Minibinder substitutions against a ClpX-type ZB domain protein

A tyrosine in the target's N-terminal loop is the landmark of this site, lying against two helices of the starting binder. The target is a ClpX-type ZB domain-containing protein from a Planctomycetota bacterium, possibly a single domain of it, and the binder is a 94-residue helical miniprotein. All structures and binding effects here are predictions, not experimental findings.

Target sequence: MAMPPYTIQCQACGAKASLKVASHWSDGETRELKTYSIVCDSCLDAALKMAKARHLHCQVLPGESIEPPGVWELGAGKSSGALVRRPDLENASQ

Starting binder: SDEIARLFAELMEMSRGQVSLAAFEPRIEFVRQGRATADELRELADHLEHALEMVDIDKFDSVEKRRLYRRLKRRLKRALREAAAAAERAAAAQ

Backbone model:
């Protein structure tokens, strides 16, 4: 029996997700993405608005840093560290 | 091995109420049975990474719980990537 398939769904509408909205987080030793949402193209503008609000209210402990939200393009077989950042999408509606 | 299944179960419990990981259970069982290819293990690692990142760790009720969640995520990713490398070596020796 082959491994069962899995598809990443947009958190807002359930369509196939294409984008990750996240911030780079670090504690001085480890660097990772703090993900706010994974969405399709149609839901990006709302997701960015929510991510910017969440970023303002994140708990940032001593020694930690968290960058403003960015947008990364999801790709088949790509981990979070291999995603292509889309700065052109980060200021949509501006 | 059993480490992947144990880490997954712990992360599934910690993510309860925010993100359902139930869809991964058949895939984890496939891995436990030693049936996954290197490519399947890498794909699983990528999909789990994205799913686990959807958990809002700011909702955890302690700094210790947030740190544990990050640590367990990294351990699971490492375990899956190591299993993939081992599967690739075994296939090449054939």
């Amino acid at each position: 029996m082959a491994m069962p398939p899995y598809t990443i769904q947009c958190q807002a509408c359930g369509a196939k997700a294409s984008l990750k909205v996240a911030s780079h987080w670090s504690d001085g030793e480890t660097r990772e993405l703090k993900t706010y949402s994974i969405v399709c193209d149609s839901c990006l503008d709302a997701a960015l608005k929510m991510a910017k609000a969440r970023h303002l209210h994140c708990q940032v402990l001593p020694g930690e840093s968290i960058e403003p939200p960015g947008v990364w393009e999801l790709g088949a077989g790509k981990s979070s560290g291999a995603l292509v950042r889309r700065p052109d999408l980060e200021n949509a509606s501006q | 091995s059993d480490e992947i299944a144990r880490l997954f179960a712990e992360l599934m419990e910690m993510s309860r109420g925010q993100v359902s990981l139930a869809a991964f259970e058949p895939r984890i069982e496939f891995v436990r049975q030693g049936r996954a290819t290197a490519d399947e293990l890498r794909e699983l690692a990528d999909h789990l990474e994205h799913a686990l990142e959807m958990v809002d760790i700011d909702k955890f009720d302690s700094v210790e719980k947030r740190r544990l969640y990050r640590r367990l995520k990294r351990r699971l990713k490492r375990a899956l990537r190591e299993a993939a490398a081992a599967a690739e070596r075994a296939a090449a020796a054939q």

Binder helix 2 covers the target's N-terminal loop, Met1 to Tyr6. Helix 3 runs past target Ile8, Lys20, Thr35 and the segment around Ser80, while the following loop and helix 4 reach target Lys34, Arg54, Trp25 and Glu32. Each mutant is built on and compared with the working design, the best sequence up to that point.

1. D46N, in helix 3, is predicted to be helpful. Like the aspartate, binder Asn46 lies against target Lys78 and Ser79, but it adds a hydrogen bond to the backbone of Gly77. An amide can donate to a backbone carbonyl where a carboxylate cannot, which probably explains the gain. The substitution enters the working design.

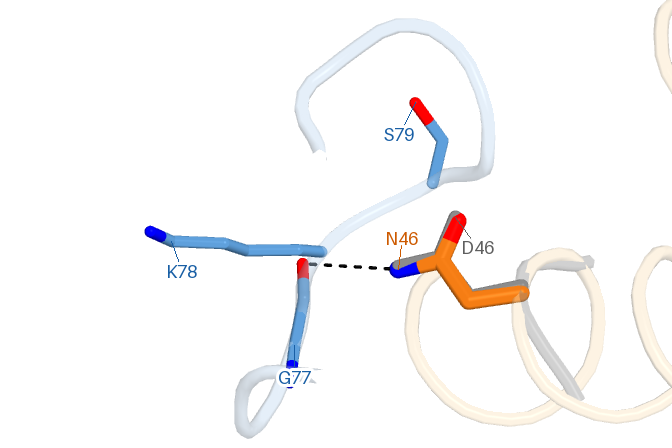
D46N beside target Gly77, Lys78 and Ser79, with the old side chain gray, the new one orange and target residues blue. Dashes in these pictures mark polar contacts in a single prediction; a bond that most other predictions lack is treated as absent in the text.

2. With R27I and M54W, predicted binding is much weaker, and neither is kept. In helix 2, Ile27 still touches target Met3 and Pro4 but lacks the arginine's contact with Tyr6 and its hydrogen bonds to the loop backbone. In helix 3, Trp54 meets target Gln9 instead of Gln11 and Ile38, perhaps being too bulky for the methionine's place. Either could be responsible.

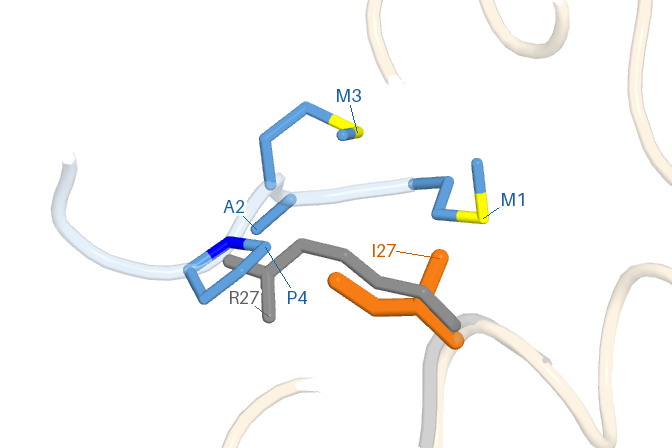
R27I with target Met1 to Pro4, the old binder superposed on the new pose.

3. F30E with R70K is predicted to be harmful and is dropped. Binder Phe30 covers target Met1, Ala2 and Met3, whereas glutamate finds no lasting partner on that largely nonpolar stretch. Lys70, in helix 4, preserves the contacts with target Trp25 and Glu32 and adds a salt bridge to Asp27, so the missing ring is the likelier cause.

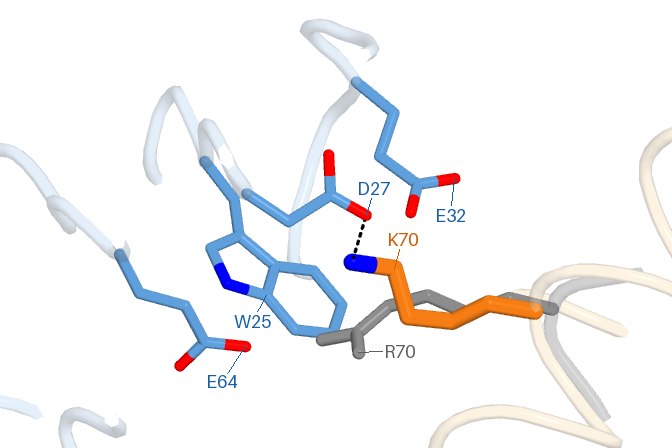
R70K with target Trp25, Asp27, Glu32 and Glu64.

4. H47F and E49A, both in helix 3, give weaker predicted binding and are set aside. Phe47 touches target Tyr6 and Ile8 as the histidine does. Ala49 cannot reach target Ser80, whose backbone the glutamate hydrogen-bonds, and binder His50 also loses its packing there. That loosening may account for the result, though the pair is not separated.

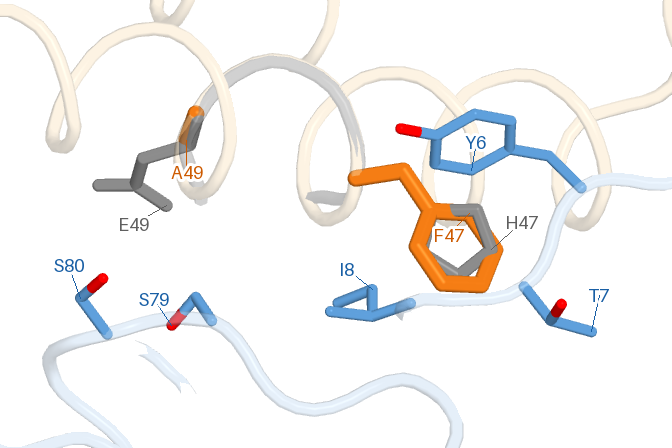
H47F and E49A with target Tyr6, Ile8, Ser79 and Ser80.

5. H47N alone makes predicted binding stronger and is carried forward. The smaller side chain stays against target Tyr6 and gives up Ile8. No new interaction appears, so the contacts do not explain the gain, but a ring seems unnecessary here.

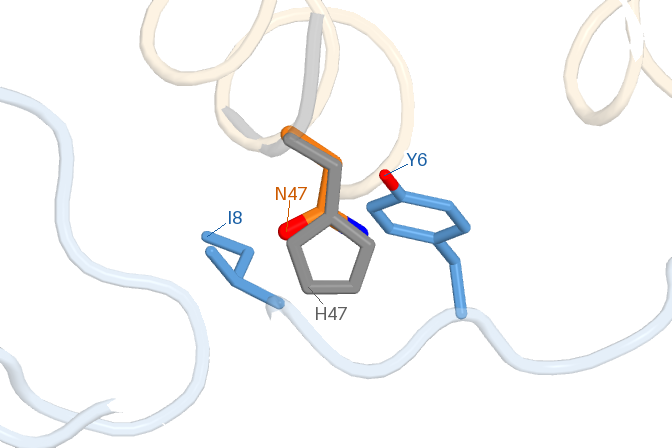
H47N with target Tyr6 and Ile8.

6. A23P and A51M together are predicted to be helpful, and both join the working design. Pro23, in helix 2, keeps the alanine's contact with target Tyr6. In helix 3, Ala51 makes no stable contact, while methionine extends to target Tyr6 and Ile8. Added hydrophobic burial is a plausible reason, although the proline may contribute too.

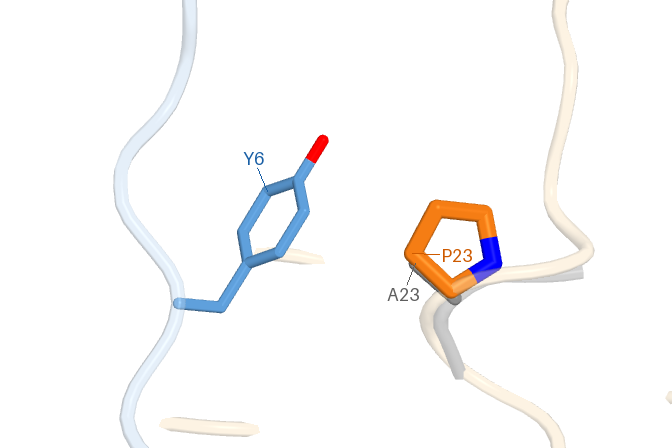
A23P beside target Tyr6.

7. Predicted binding is far weaker with R27E and F30K, which are discarded. Neither new side chain stays on the target's N-terminal loop, so the packing from Met1 to Tyr6 and the arginine's backbone hydrogen bonds disappear. Binder Glu40 also lets go of target Met3. The loop appears to need a broad surface that these charged replacements do not supply.

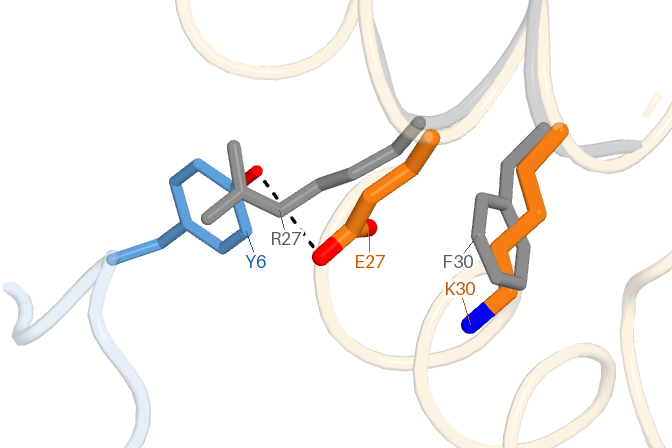
R27E and F30K near target Tyr6, the old binder superposed on the new pose.

8. The pair E53D and R74E is predicted to be harmful and is not retained. In helix 3, the shorter Asp53 keeps the salt bridge to target Lys20 but loses the hydrogen bonds to Thr35 and Ser80. Charge reversal at binder position 74 removes a salt bridge to target Glu32, and binder Lys73 loses its own. Both lost reach and repulsion could matter.

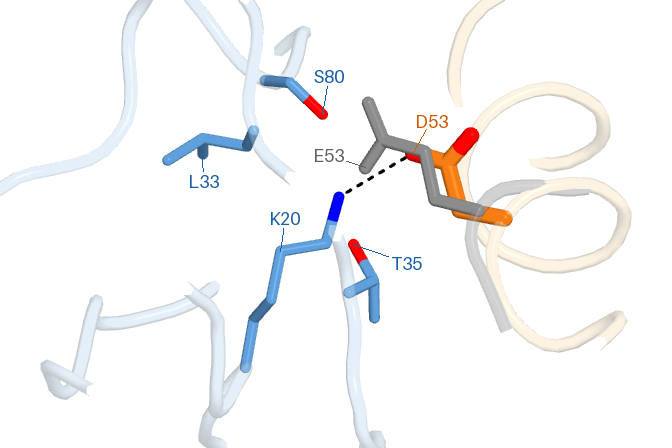
E53D with target Lys20, Leu33, Thr35 and Ser80.

9. L44F with E53N makes predicted binding much weaker, leaving the working design unchanged. Binder position 44, in helix 3, only grazes target Met3 with either side chain. Asn53 makes a backbone-to-backbone hydrogen bond with target Thr35 but lacks the glutamate's links to Lys20, Thr35 and Ser80. A short side chain again looks unsuitable, though Phe44 may share the cost.

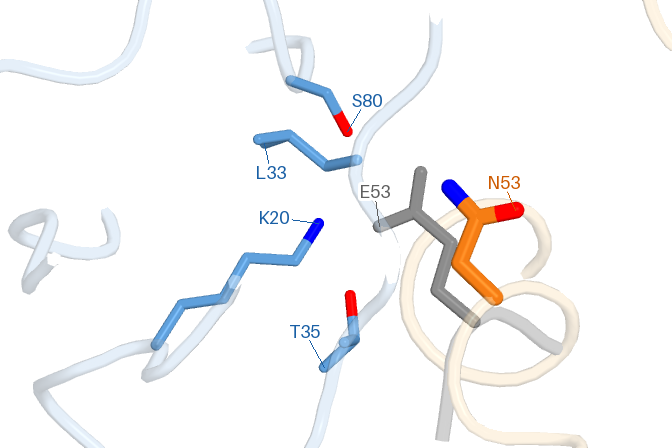
E53N with target Lys20, Leu33, Thr35 and Ser80.

10. For F30Y and M51R, predicted binding is weaker, and both are dropped. Tyr30 still covers target Met1 to Met3 and adds hydrogen bonds to their backbone. Arg51 leaves target Ile8 and only brushes Tyr6. Putting a charge on this hydrophobic patch probably outweighs anything the new hydroxyl offers.

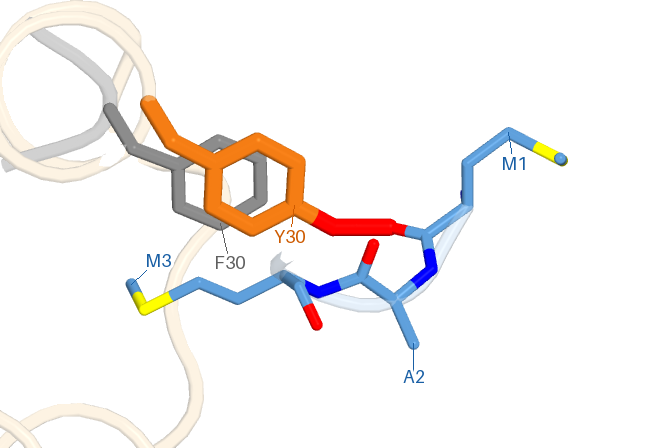
F30Y with target Met1, Ala2 and Met3.

11. F24W with R70I is predicted to be harmless, but without a gain it is not adopted. Trp24, in helix 2, rests on target Tyr6 as the phenylalanine does. Ile70 stays against target Trp25 without the arginine's salt bridge to Glu32, while binder Arg74 gains one to target Asp27. Neighboring basic residues may make that individual bridge dispensable.

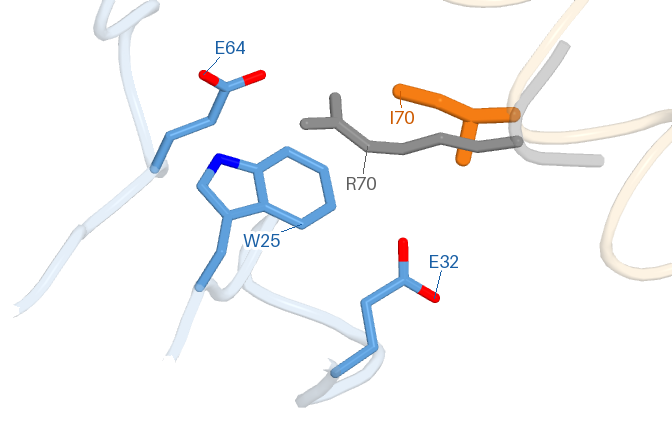
R70I with target Trp25, Glu32 and Glu64.

12. H50D plus E53D is predicted to be harmful and goes no further. Binder His50, in helix 3, nestles among target Ile8, Leu74 and Leu83 and hydrogen-bonds to Lys20, Ser80 and the Lys78 backbone. Aspartate swaps this network for a salt bridge to Lys20 and contact with Ile38, while Asp53 hardly reaches the glutamate's partners. Acidic charge alone seems insufficient around Lys20.

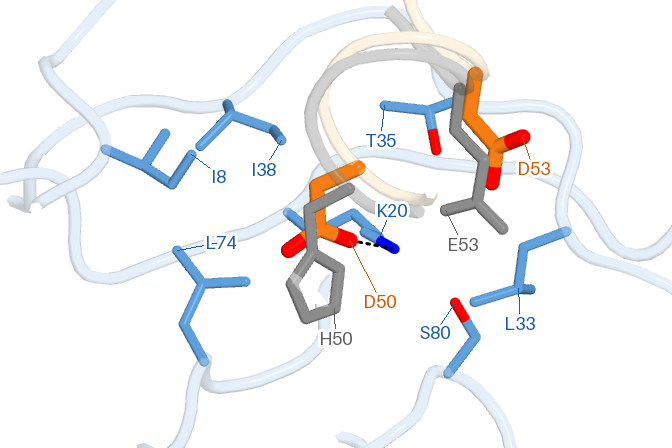
H50D and E53D with target Ile8, Lys20, Thr35, Ile38, Leu74 and Ser80.

13. R27G and F30W leave predicted binding about the same and are not taken up. Glycine gives up nearly all the arginine's contacts, but Trp30 covers target Met1 through Pro4, and binder Pro26 now meets Pro4 too. The larger ring may compensate, which suggests that covering this loop matters more than having arginine itself.

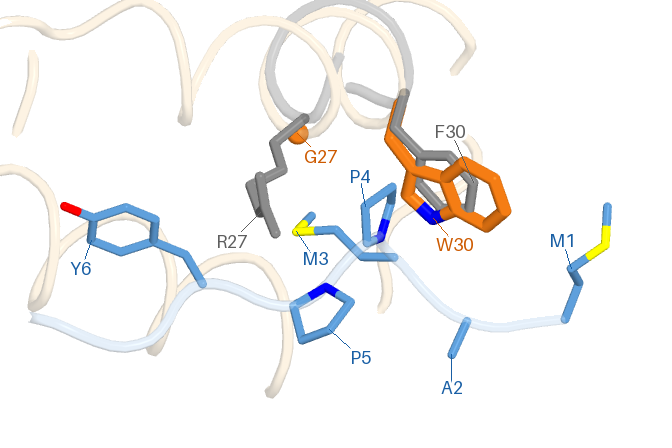
R27G and F30W with target Met1 to Tyr6.

14. With E53Q and I57V, predicted binding is stronger, and both enter the working design. Gln53 replaces the salt bridge to target Lys20 with a hydrogen bond, keeps those to Thr35 and Ser80, and adds a backbone-to-backbone bond with Thr35. Binder loop position 57 has no persistent target contact before or after. Length and hydrogen bonding seem to count more than charge at 53, though Val57 could help indirectly.

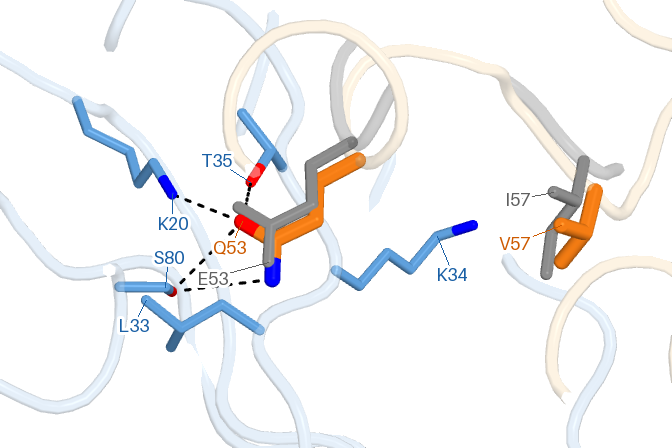
E53Q and I57V with target Lys20, Lys34, Thr35 and Ser80.

15. D58E, in the loop after helix 3, is predicted to be harmless, and the aspartate stays. Glutamate preserves the salt bridge to target Lys34 and a hydrogen bond to the Gln59 backbone, and also touches target Cys58. Either acid appears able to serve here.

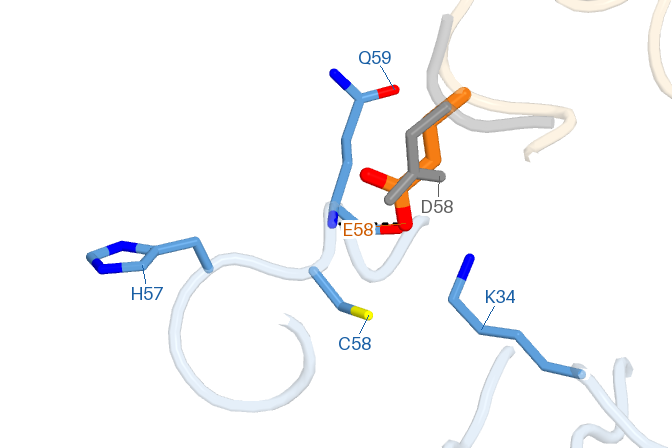
D58E with target Lys34, His57, Cys58 and Gln59.

16. R27W with H50F is predicted to be very harmful and is discarded. The pose shifts, and Trp27 lies along target Met1 to Pro4, away from Tyr6, while binder Phe30 loses target Ala2 and Met3. Phe50 finds hydrophobic neighbors in target Tyr6, Ile8 and Leu74 but cannot reproduce the histidine's hydrogen bonds to Lys20 and Lys78. Crowding and lost polar anchoring may both contribute.

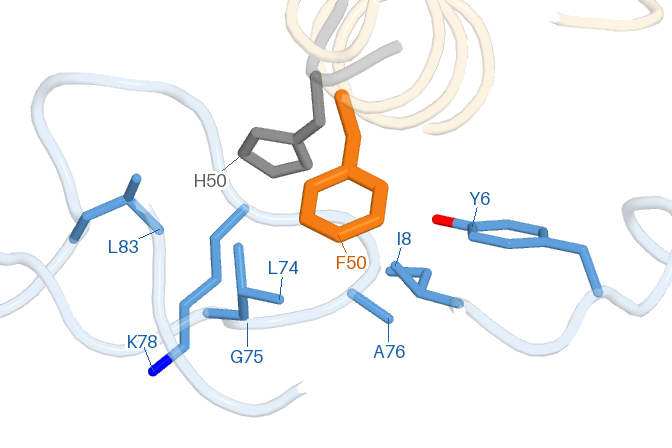
H50F with target Tyr6, Ile8, Leu74, Lys78 and Leu83.

17. Predicted binding changes little with M54L and R66L, so neither is adopted. Leu54 covers target Thr35, Ser37 and Ile38 like the methionine and adds Gln11. In helix 4, Leu66 largely withdraws from target Leu61 and loses the arginine's salt bridge to Glu64. Binder Arg70 picks up that bridge, possibly offsetting the loss.

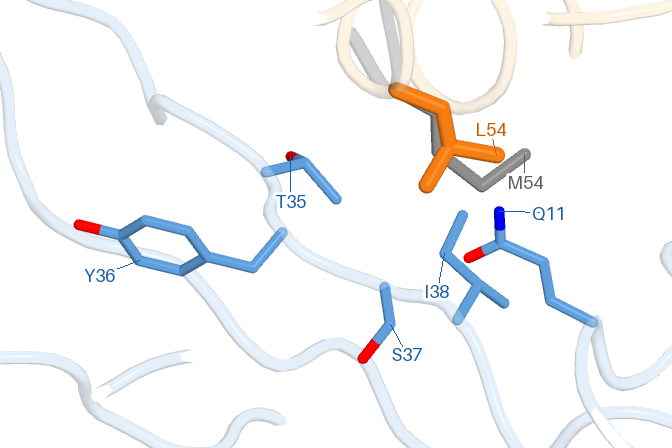
M54L with target Gln11, Thr35, Ser37 and Ile38.

18. N46L and D58L give much weaker predicted binding and are not kept. Leu46 remains against target Gly77 to Ser79 but lacks the hydrogen bond to Gly77. Leu58 touches target Cys58 and forfeits the aspartate's bonds to Lys34 and Gln59, while binder Lys59 ends up near the like-charged target Arg54. Nonpolar side chains probably leave these polar partners unsatisfied.

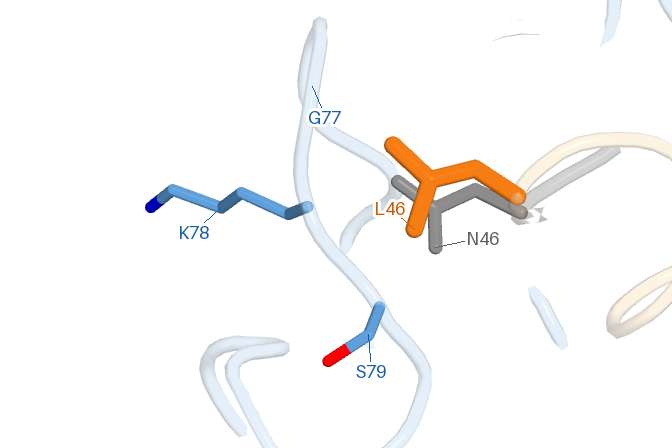
N46L with target Gly77, Lys78 and Ser79.

19. D56E with R66K is predicted to be harmful and is dropped. In the binder loop, Glu56 keeps the salt bridges to target Lys34 and Arg54 but loses the aspartate's close packing against Arg54. Lys66 still pairs with target Glu64 and trades contact with Leu61 for a hydrogen bond to Gln59. With the charge pairs intact, the contacts give no clear explanation.

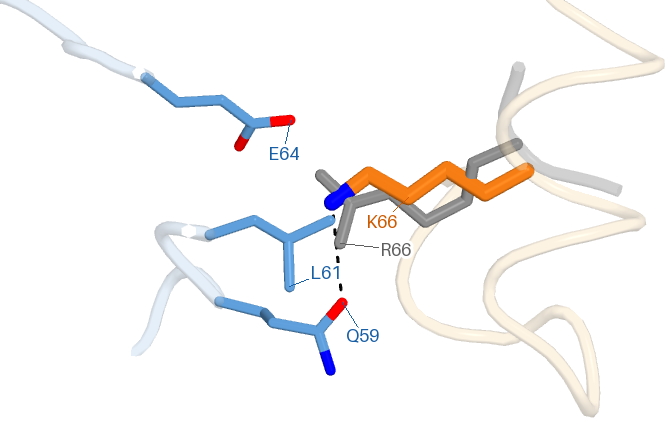
R66K with target Gln59, Leu61 and Glu64.

The best design overall is mutant 14, carrying A23P, D46N, H47N, A51M, E53Q and I57V. Its predicted binding is far stronger than that of the starting binder, and its interface is modelled with confidence.

Final binder: SDEIARLFAELMEMSRGQVSLAPFEPRIEFVRQGRATADELRELANNLEHMLQMVDVDKFDSVEKRRLYRRLKRRLKRALREAAAAAERAAAAQ

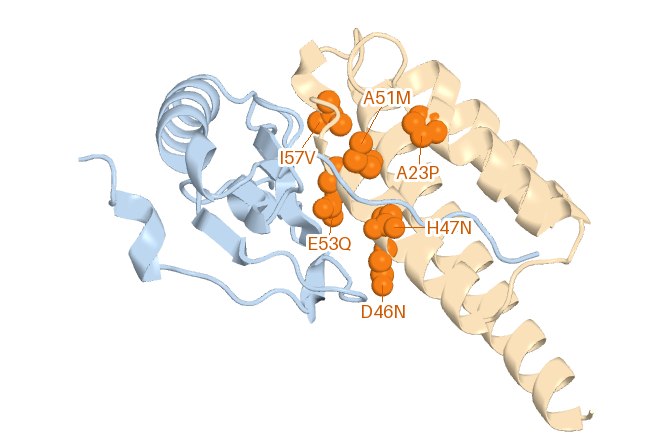
The final complex, with the target pale blue, the binder pale orange and side chains that differ from the start as orange spheres.

Against this target, the predictions favor a binder that covers the N-terminal loop, with an aromatic ring at binder position 30 and either Arg27 or, with glycine there, the larger Trp30. Around target Tyr6 and Ile8, they favor a small amide at binder 47 and methionine at 51, alongside Pro23 and an aromatic at 24.

The center of helix 3 does best with hydrogen-bonding side chains of sufficient reach: Asn46 for the target's Gly77 backbone, Glu49 for Ser80, His50 for Lys20 and Lys78, and Gln53 for Lys20, Thr35 and Ser80. Methionine or leucine suits binder 54. Target Lys34 and Arg54 are best met by binder Asp56 and either acid at 58, while helix 4 should stay basic overall, even if individual arginines appear replaceable.

The predictions weigh against charge at binder 30 or 51, short side chains at 49 or 53, replacing His50, tryptophan at 54, leucine at 46 or 58, and an acid at 74. These cautions all come from paired substitutions, so the cost of each alone is uncertain.